Engineer: The target is a regulatory protein from Streptomyces: MQGIPVDPTRLGRFMVVAPPTPRVTPEGEQRRDRDGRPQWVVAVAVRRPERRAEMVEIVVPGDPGAGLSEGMPVHLDDLECTFWAVGDRSGLSWRASAVTAVSASAAAGSSGGGRKSVASGGER

The starting binder is a nanobody, numbered sequentially along its chain: QVQLQESGGGLVQAGGSLRLSCAVSGITISNYFMYWYRQAPGKQRELVAIITSGGDTFYADSAKGRFTISRDNTKNTVYLQMDNLKPEDTAVYYCNARKGADSYWGQGTQVTVSS

A model of the two together, with the target as the first chain:
């Protein structure tokens, strides 16, 4: 099993700690997944009761959007963890299909929340 | 006007320690996430450490166990304690303050680790 599904609600609460950045090669070209979608990285803190918060870097397909900034609580969709080992080095990699702001998601629930967006006040 | 001024860099032997400081004026760092980045010649800038406005700390894998970020709100200053330094830690170290769309950078301080 290459990717192990993880229930993010059992892992803890997530907060963005650095803005999303393109995942790049040393030459500066953005890496792409097998479907050709550009990869992005979102650094999030995982906070659990009675434990130190830890940072994980979440790889996502496509630009997660300008609305993610440091300090925002987020949900992670389809979170997966993969073990990797190369020689004597090993670690965890993390992937999600989306990272979305909790305040917008929580306010909306499953139906639209109806609150005005705080980004740009204009109506169209 | 916002200024971030790094200091404390220099030449140090492998295995040694340095403490970097980032003195900030023009903003109150307590409301900001503070970062240390580094850039070695010919390499891309990389994240080293984060301290959130709430005081939580996070580290890149290359820094874990050796570096410690901290801050002193009364001095409006952020620190990076670097222990057990290795030649691969040689880089220019930059301080960064972020809050939403605001992003401020220092000019950097050189750290050189010789064998």
């Amino acid at each position: 099993m290459q990717g192990i599904p993880v229930d993010p609600t059992r892992l803890g609460r997530f907060m963005v700690v650095a803005p999303p950045t393109p995942r790049v090669t040393p030459e500066g070209e953005q890496r792409r997944d097998r479907d050709g979608r550009p990869q992005w990285v979102v650094a999030v803190a995982v906070r659990r009761p009675e434990r130190r918060a830890e940072m994980v870097e979440i790889v996502v397909p496509g630009d997660p959007g300008a609305g993610l900034s440091e300090g925002m609580p987020v949900h992670l969709d389809d979170l997966e963890c993969t073990f990797w080992a190369v020689g004597d080095r090993s670690g965890l990699s993390w992937r999600a299909s989306a990272v979305t702001a909790v305040s917008a998601s929580a306010a909306a629930g499953s139906s639209g929340g109806g609150r005005k967006s705080v980004a740009s006040g204009g109506e169209r | 006007q916002v200024q971030l001024q790094e200091s404390g860099g220099g030449l140090v032997q492998a295995g040694g320690s340095l403490r970097l400081s980032c003195a900030v004026s023009g903003i109150t760092i307590s409301n900001y996430f503070m970062y240390w980045y580094r850039q070695a010649p010919g390499k891309q800038r990389e994240l080293v450490a984060i301290i959130t406005s709430g005081g939580d700390t996070f580290y890149a894998d290359s820094a874990k166990g050796r570096f410690t970020i901290s801050r002193d709100n009364t001095k409006n200053t952020v620190y990076l304690q670097m222990d057990n330094l290795k030649p691969e830690d040689t880089a220019v170290y930059y301080c960064n303050a972020r809050k939403g769309a605001d992003s401020y950078w220092g000019q950097g301080t050189q750290v050189t680790v010789s064998s």

Analyst: All structures and changes in binding here are predicted, not measured.

Engineer: How should the Ser103Asp mutant rank against the starting binder?

Analyst: Above it in predicted binding, so it becomes the current lead. Neither serine nor aspartate at this CDR3 position keeps in steady touch with the target, so contacts don't explain the gain.

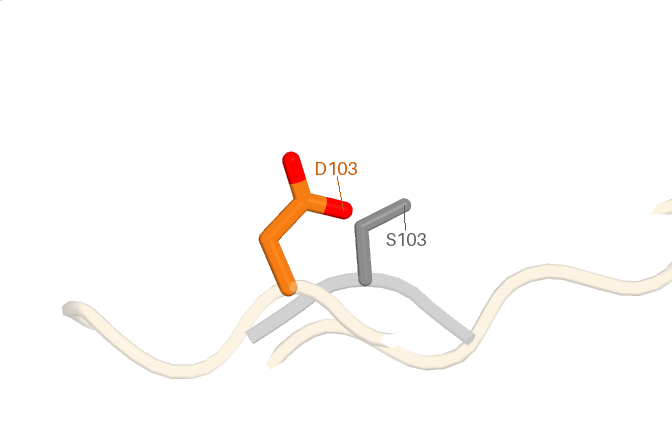
Ser103Asp, with no target residue near enough to draw; close-ups show old side chains in gray, new ones in orange and target residues in blue. Throughout, dashed lines are the polar contacts of just the one model drawn; a bond that most other predictions lack is treated as absent in the text.

Engineer: How would binding shift if the current lead took on Phe33Asp, Phe58Leu and Lys99Asn?

Analyst: It is predicted to weaken sharply, with no reliable pose. In the current lead, CDR1's Phe33 rests on target Met15, Glu70 and Gly71, CDR2's Phe58 covers target Val17, Ala45 and Ala53 through Met55, and CDR3's Lys99 makes a backbone hydrogen bond to target Glu70. Aspartate might be repelled by that glutamate, but the effects can't be separated.

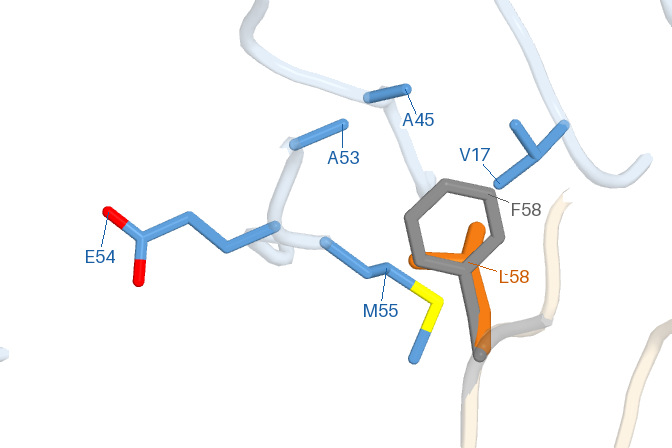
Phe58Leu overlaid on the earlier pose, beside target Val17, Ala45 and Met55.

Engineer: Is binding impaired by Phe33Tyr with Lys99Asn?

Analyst: Yes, severely, in the prediction, and the binder can't be placed with confidence. Tyrosine keeps the ring but adds a hydroxyl that may not fit, while asparagine removes a positive charge near target Glu70. Either could be responsible.

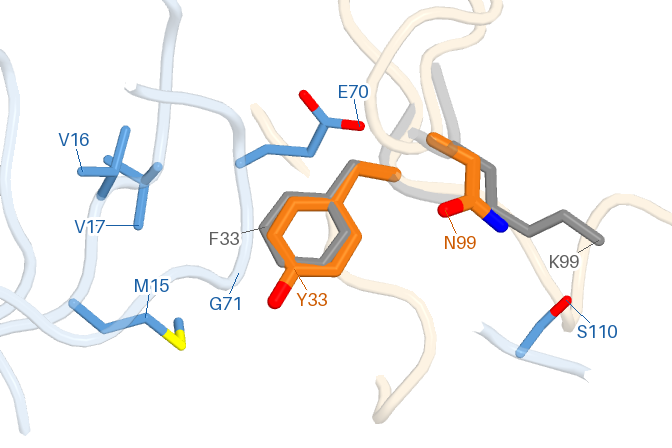
Phe33Tyr and Lys99Asn overlaid on the earlier pose, near target Met15, Glu70 and Gly71.

Engineer: Can I order Tyr35Pro, Asp56Trp and Arg98Phe without worrying about losing binding?

Analyst: No, predicted binding drops steeply and no clear pose emerges. CDR1's Tyr35 hydrogen-bonds to the backbone of target Val17, while CDR2's Asp56 and CDR3's Arg98 form salt bridges with target Arg47 and Glu70, respectively. The replacements can't supply those side-chain interactions.

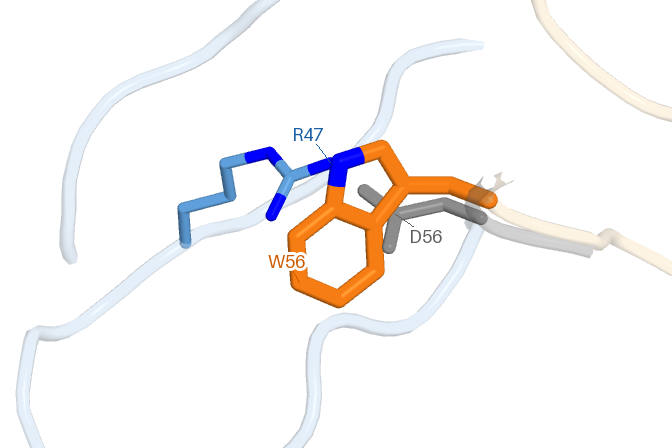
Asp56Trp overlaid on the earlier pose, beside target Arg47.

Engineer: Would Phe58Leu with Tyr59Met make a stronger or weaker candidate?

Analyst: Stronger, by prediction, and it becomes the current lead. Leucine covers the same largely nonpolar target patch as phenylalanine, so the ring appears dispensable. Position 59, also in CDR2, only grazes target Met55 before and after. The pose shifts and the binder's Asp56 now meets target Ala53, but neither substitution can take sole credit.

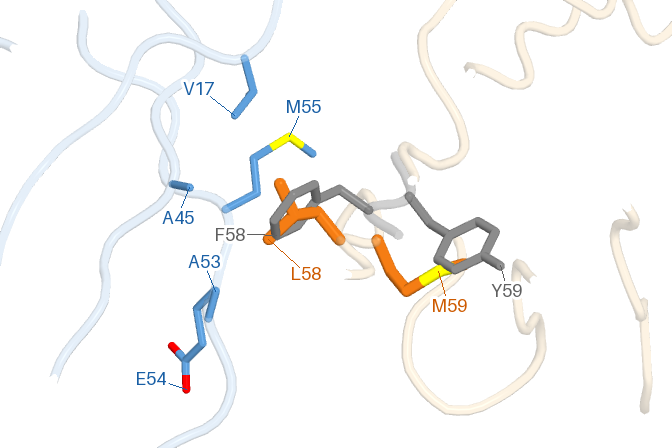
Phe58Leu and Tyr59Met, with target Val17, Ala45, Ala53, Glu54 and Met55.

Engineer: Could Asp56Trp with Arg98Tyr weaken the interaction?

Analyst: Yes, a large loss is predicted, leaving the pose uncertain. Neutral rings replace the charged partners of target Arg47 and Glu70, and their bulk probably can't compensate for two lost salt bridges.

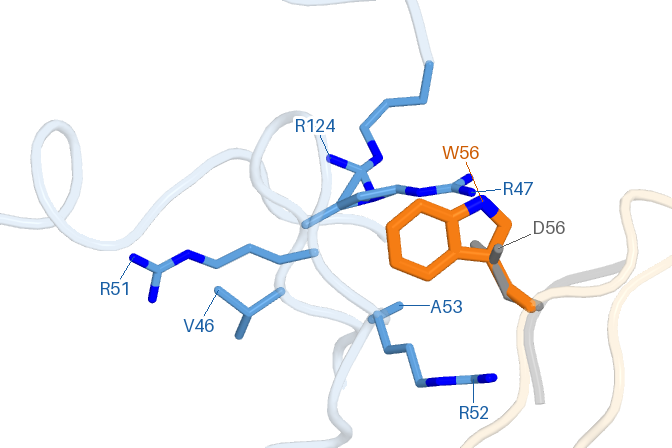
Asp56Trp overlaid on the earlier pose, near target Arg47 and Ala53.

Engineer: Where should Phe33Asn with Asp56Glu rank against the current lead?

Analyst: Far below it in predicted binding, without a dependable pose. Glutamate retains the charge facing target Arg47. Small, polar asparagine seems the likelier problem, replacing a ring that now lies against target Met15, Val17 and Glu70.

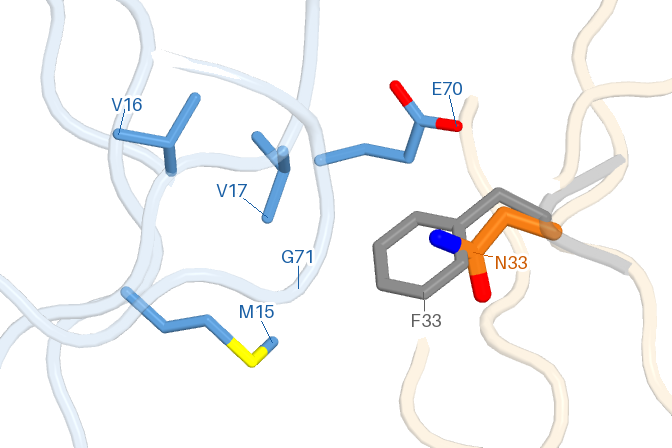
Phe33Asn overlaid on the earlier pose, near target Met15, Val17 and Glu70.

Engineer: What would Phe33Asn with Tyr35Ala do to binding?

Analyst: It would likely weaken greatly, and the model finds no convincing pose. Both CDR1 rings go, presumably taking with them the packing on target Met15, Val17 and Ala18 and the hydrogen bond to the target's backbone.

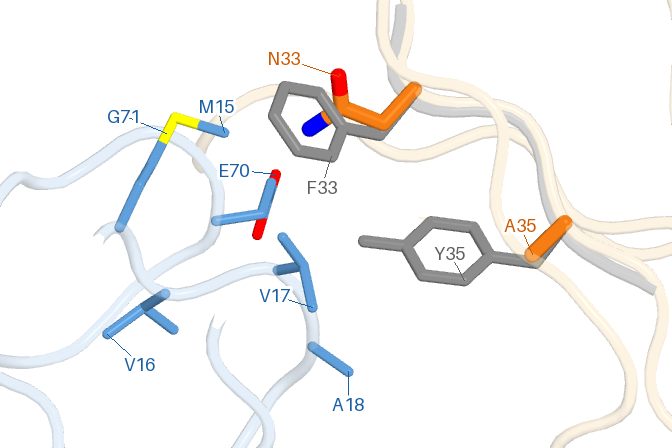
Phe33Asn and Tyr35Ala overlaid on the earlier pose, near target Met15, Val17 and Ala18.

Engineer: Do Phe33Ala and Arg98Tyr impair binding?

Analyst: Yes, the predicted damage is heavy, and the placement is unreliable. Alanine offers little surface to target Met15. Tyrosine might still lie against target Pro19, as arginine does, but can't form a salt bridge with target Glu70.

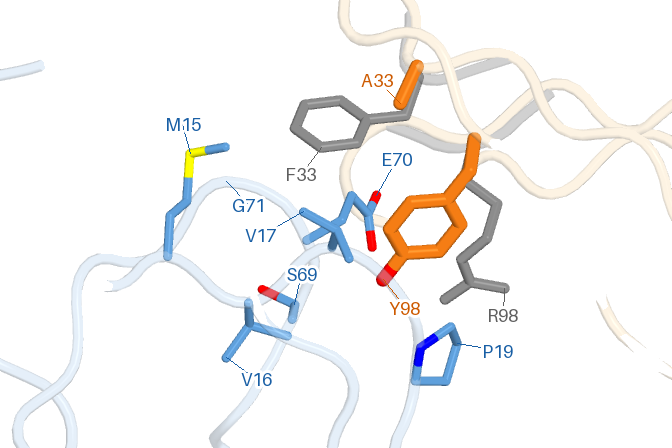
Phe33Ala and Arg98Tyr overlaid on the earlier pose, near target Met15, Pro19 and Glu70.

Engineer: Can I safely order Phe33Thr, Tyr35His and Met59Asp?

Analyst: No, binding is expected to fall a long way, with the pose unresolved. Threonine covers less than phenylalanine, and histidine may be too short to reach the backbone of target Val17. Aspartate also adds charge near target Met55, so the cause is ambiguous.

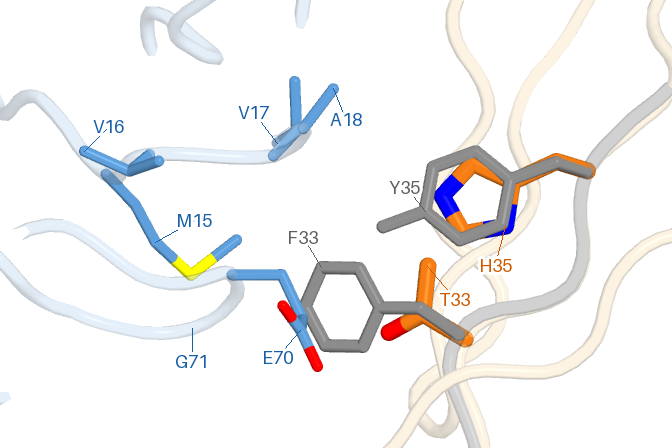
Phe33Thr and Tyr35His overlaid on the earlier pose, near target Met15, Val17 and Ala18.

Engineer: Is a mutant with Ile50Tyr, Asp56Tyr and Leu58Val a stronger or weaker candidate?

Analyst: Much weaker, the predictions suggest, with no trustworthy pose. CDR2's Ile50 sits against target Val17, where tyrosine could be crowded. Target Arg47 also loses its acidic partner, and valine may not span the patch that leucine covers.

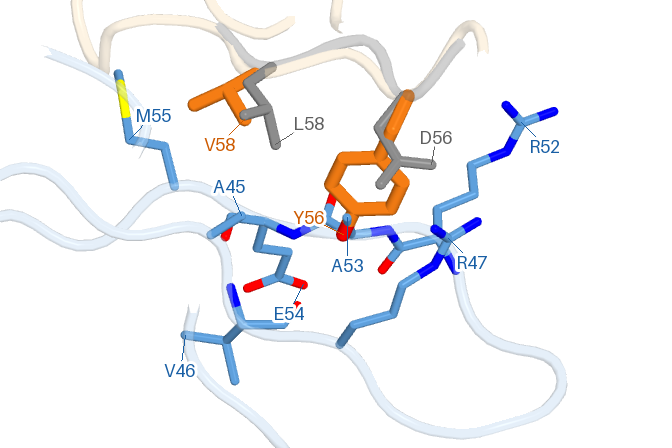
Leu58Val and Asp56Tyr overlaid on the earlier pose, near target Ala45, Arg47 and Met55.

Engineer: Might Ile50Met, Asp56Ser and Gly100Tyr weaken the interaction?

Analyst: Yes, markedly, according to the model, which can't settle on a pose. Methionine changes the shape facing target Val17, and serine gives up the salt bridge. CDR3's Gly100 makes a backbone hydrogen bond to target Glu70, which an added side chain might disturb.

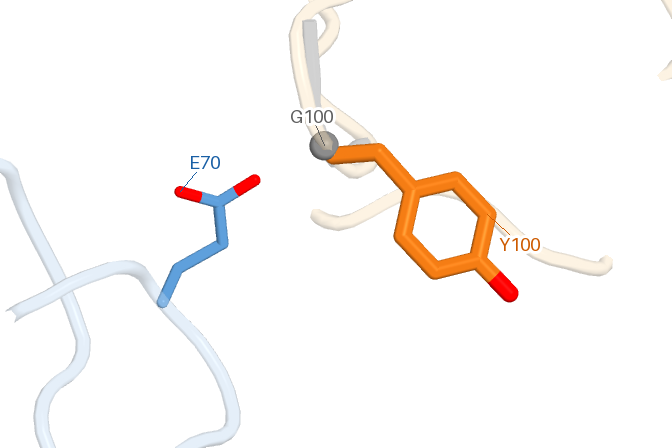
Gly100Tyr overlaid on the earlier pose, beside target Glu70.

Engineer: How should Asp56Glu alone rank?

Analyst: About level in predicted binding, so the current lead stays. The longer acid keeps the salt bridge to target Arg47, though the pose shifts and packing on target Ala53 is lost. This points to Phe33Asn as the main problem when those two were paired.

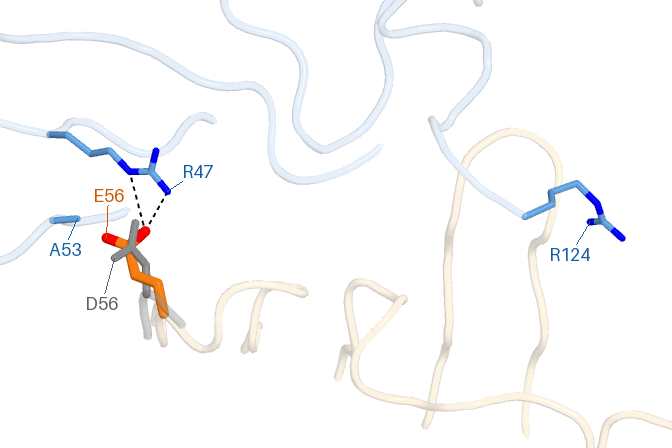
Asp56Glu, with target Arg47 and Ala53.

Engineer: How would binding shift with Phe33His, Thr52Lys and Gly100Ile?

Analyst: It would probably weaken drastically, and no credible pose is predicted. Histidine is more polar than the ring it replaces, lysine adds charge where CDR2's Thr52 just brushes target Met15, and branched isoleucine may strain the loop beside target Glu70.

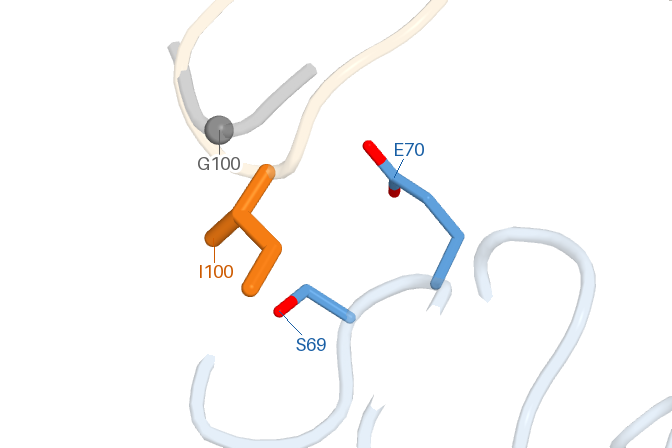
Gly100Ile overlaid on the earlier pose, beside target Ser69 and Glu70.

Engineer: Is binding impaired by Tyr35Phe with Arg98Ile?

Analyst: Yes, predicted binding suffers badly and the pose is in doubt. Phenylalanine lacks the hydroxyl to bond with target Val17, and isoleucine lacks the charge for target Glu70. Nonpolar packing alone seems insufficient at one or both positions.

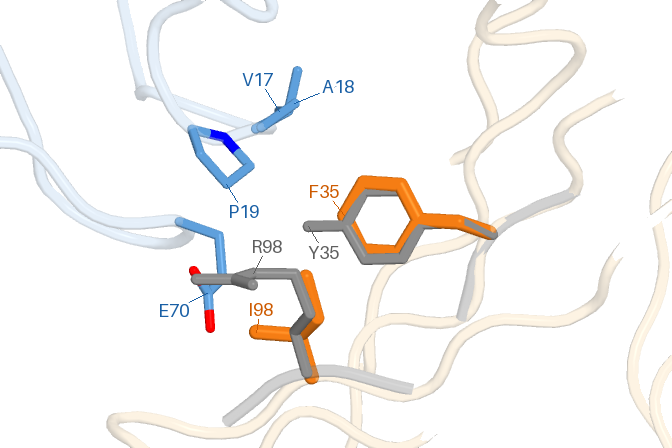
Tyr35Phe and Arg98Ile overlaid on the earlier pose, near target Val17, Pro19 and Glu70.

Engineer: Can I order Ile50Thr, Asp56Glu and Thr57Arg without losing binding?

Analyst: Yes, binding is predicted to improve, making this the current lead. Threonine, branched like isoleucine, still meets target Val17. Glutamate keeps the salt bridge while losing target Ala53, which CDR2's position 57 only skims before and after.

The pose shifts, and the binder's Phe33 leaves target Val17. Its framework residues Gln44 and Lys64 gain hydrogen bonds to the backbones of target Pro22 and Met55, respectively, which may explain the improvement. Asp56Glu alone is about neutral, so the other substitutions or the combination probably matter.

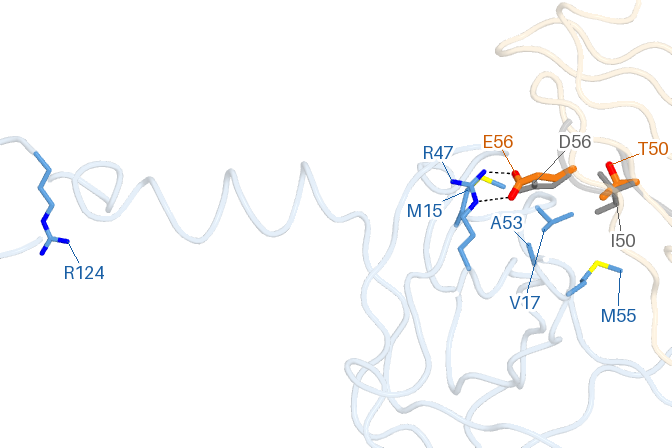
Asp56Glu and Ile50Thr, with target Val17, Arg47 and Ala53.

Engineer: Would Thr52Val, Glu56Thr and Arg98Lys make a stronger or weaker candidate?

Analyst: Weaker, in the prediction, so the current lead stays. Valine grazes target Met15 just as Thr52 does. The new Thr56 only brushes target Arg47 and Ala53, and lysine touches target Pro19 and Glu70 without arginine's salt bridge. Losing both bridges is the likely cause, and positive charge alone may not suffice at 98.

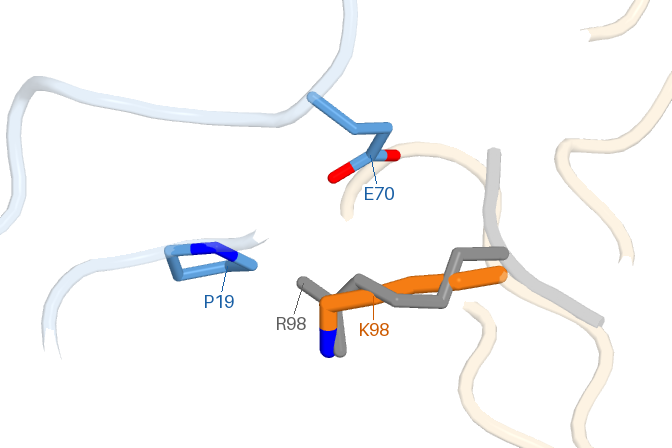
Arg98Lys, with target Pro19 and Glu70.

Engineer: Which design comes out best overall?

Analyst: The one carrying Ile50Thr, Asp56Glu, Thr57Arg, Phe58Leu, Tyr59Met and Ser103Asp. Its predicted binding is far better than the starting binder's, and its modelled interface is confident.

Its sequence is: QVQLQESGGGLVQAGGSLRLSCAVSGITISNYFMYWYRQAPGKQRELVATITSGGERLMADSAKGRFTISRDNTKNTVYLQMDNLKPEDTAVYYCNARKGADDYWGQGTQVTVSS

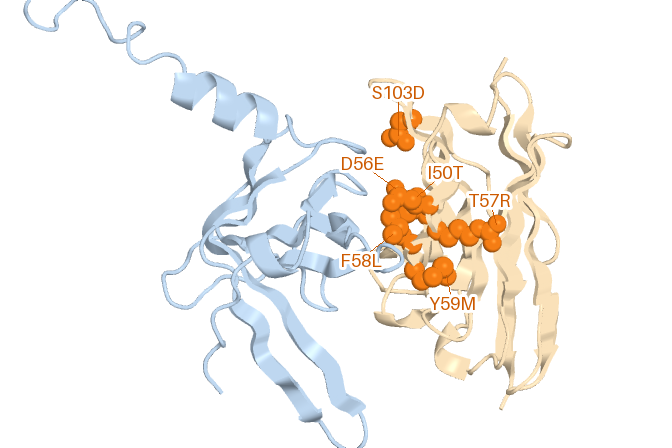
The final complex, with the target in pale blue, the binder in pale orange and side chains that differ from the start as orange spheres.

Engineer: What does this target want from a binder?

Analyst: The predictions favor nonpolar packing flanked by two salt bridges. For the packing, keep the binder's Phe33 on target Met15, a compact branched residue such as threonine at 50 on target Val17, and leucine at 58 over target Ala45 and Met55. For the bridges, keep aspartate or glutamate at 56 for target Arg47, and arginine at 98 for target Glu70.

They also favor the binder's Tyr35 for its hydrogen bond to target Val17, and Lys99 and Gly100 for their backbone bonds to target Glu70. Framework Gln44, Leu47 and Lys64 extend the modelled interface.

Avoid removing the acid at 56, replacing Phe33, Tyr35 or Arg98, or adding bulk at 100. Those warnings all come from combined substitutions, so the cost of each alone remains uncertain.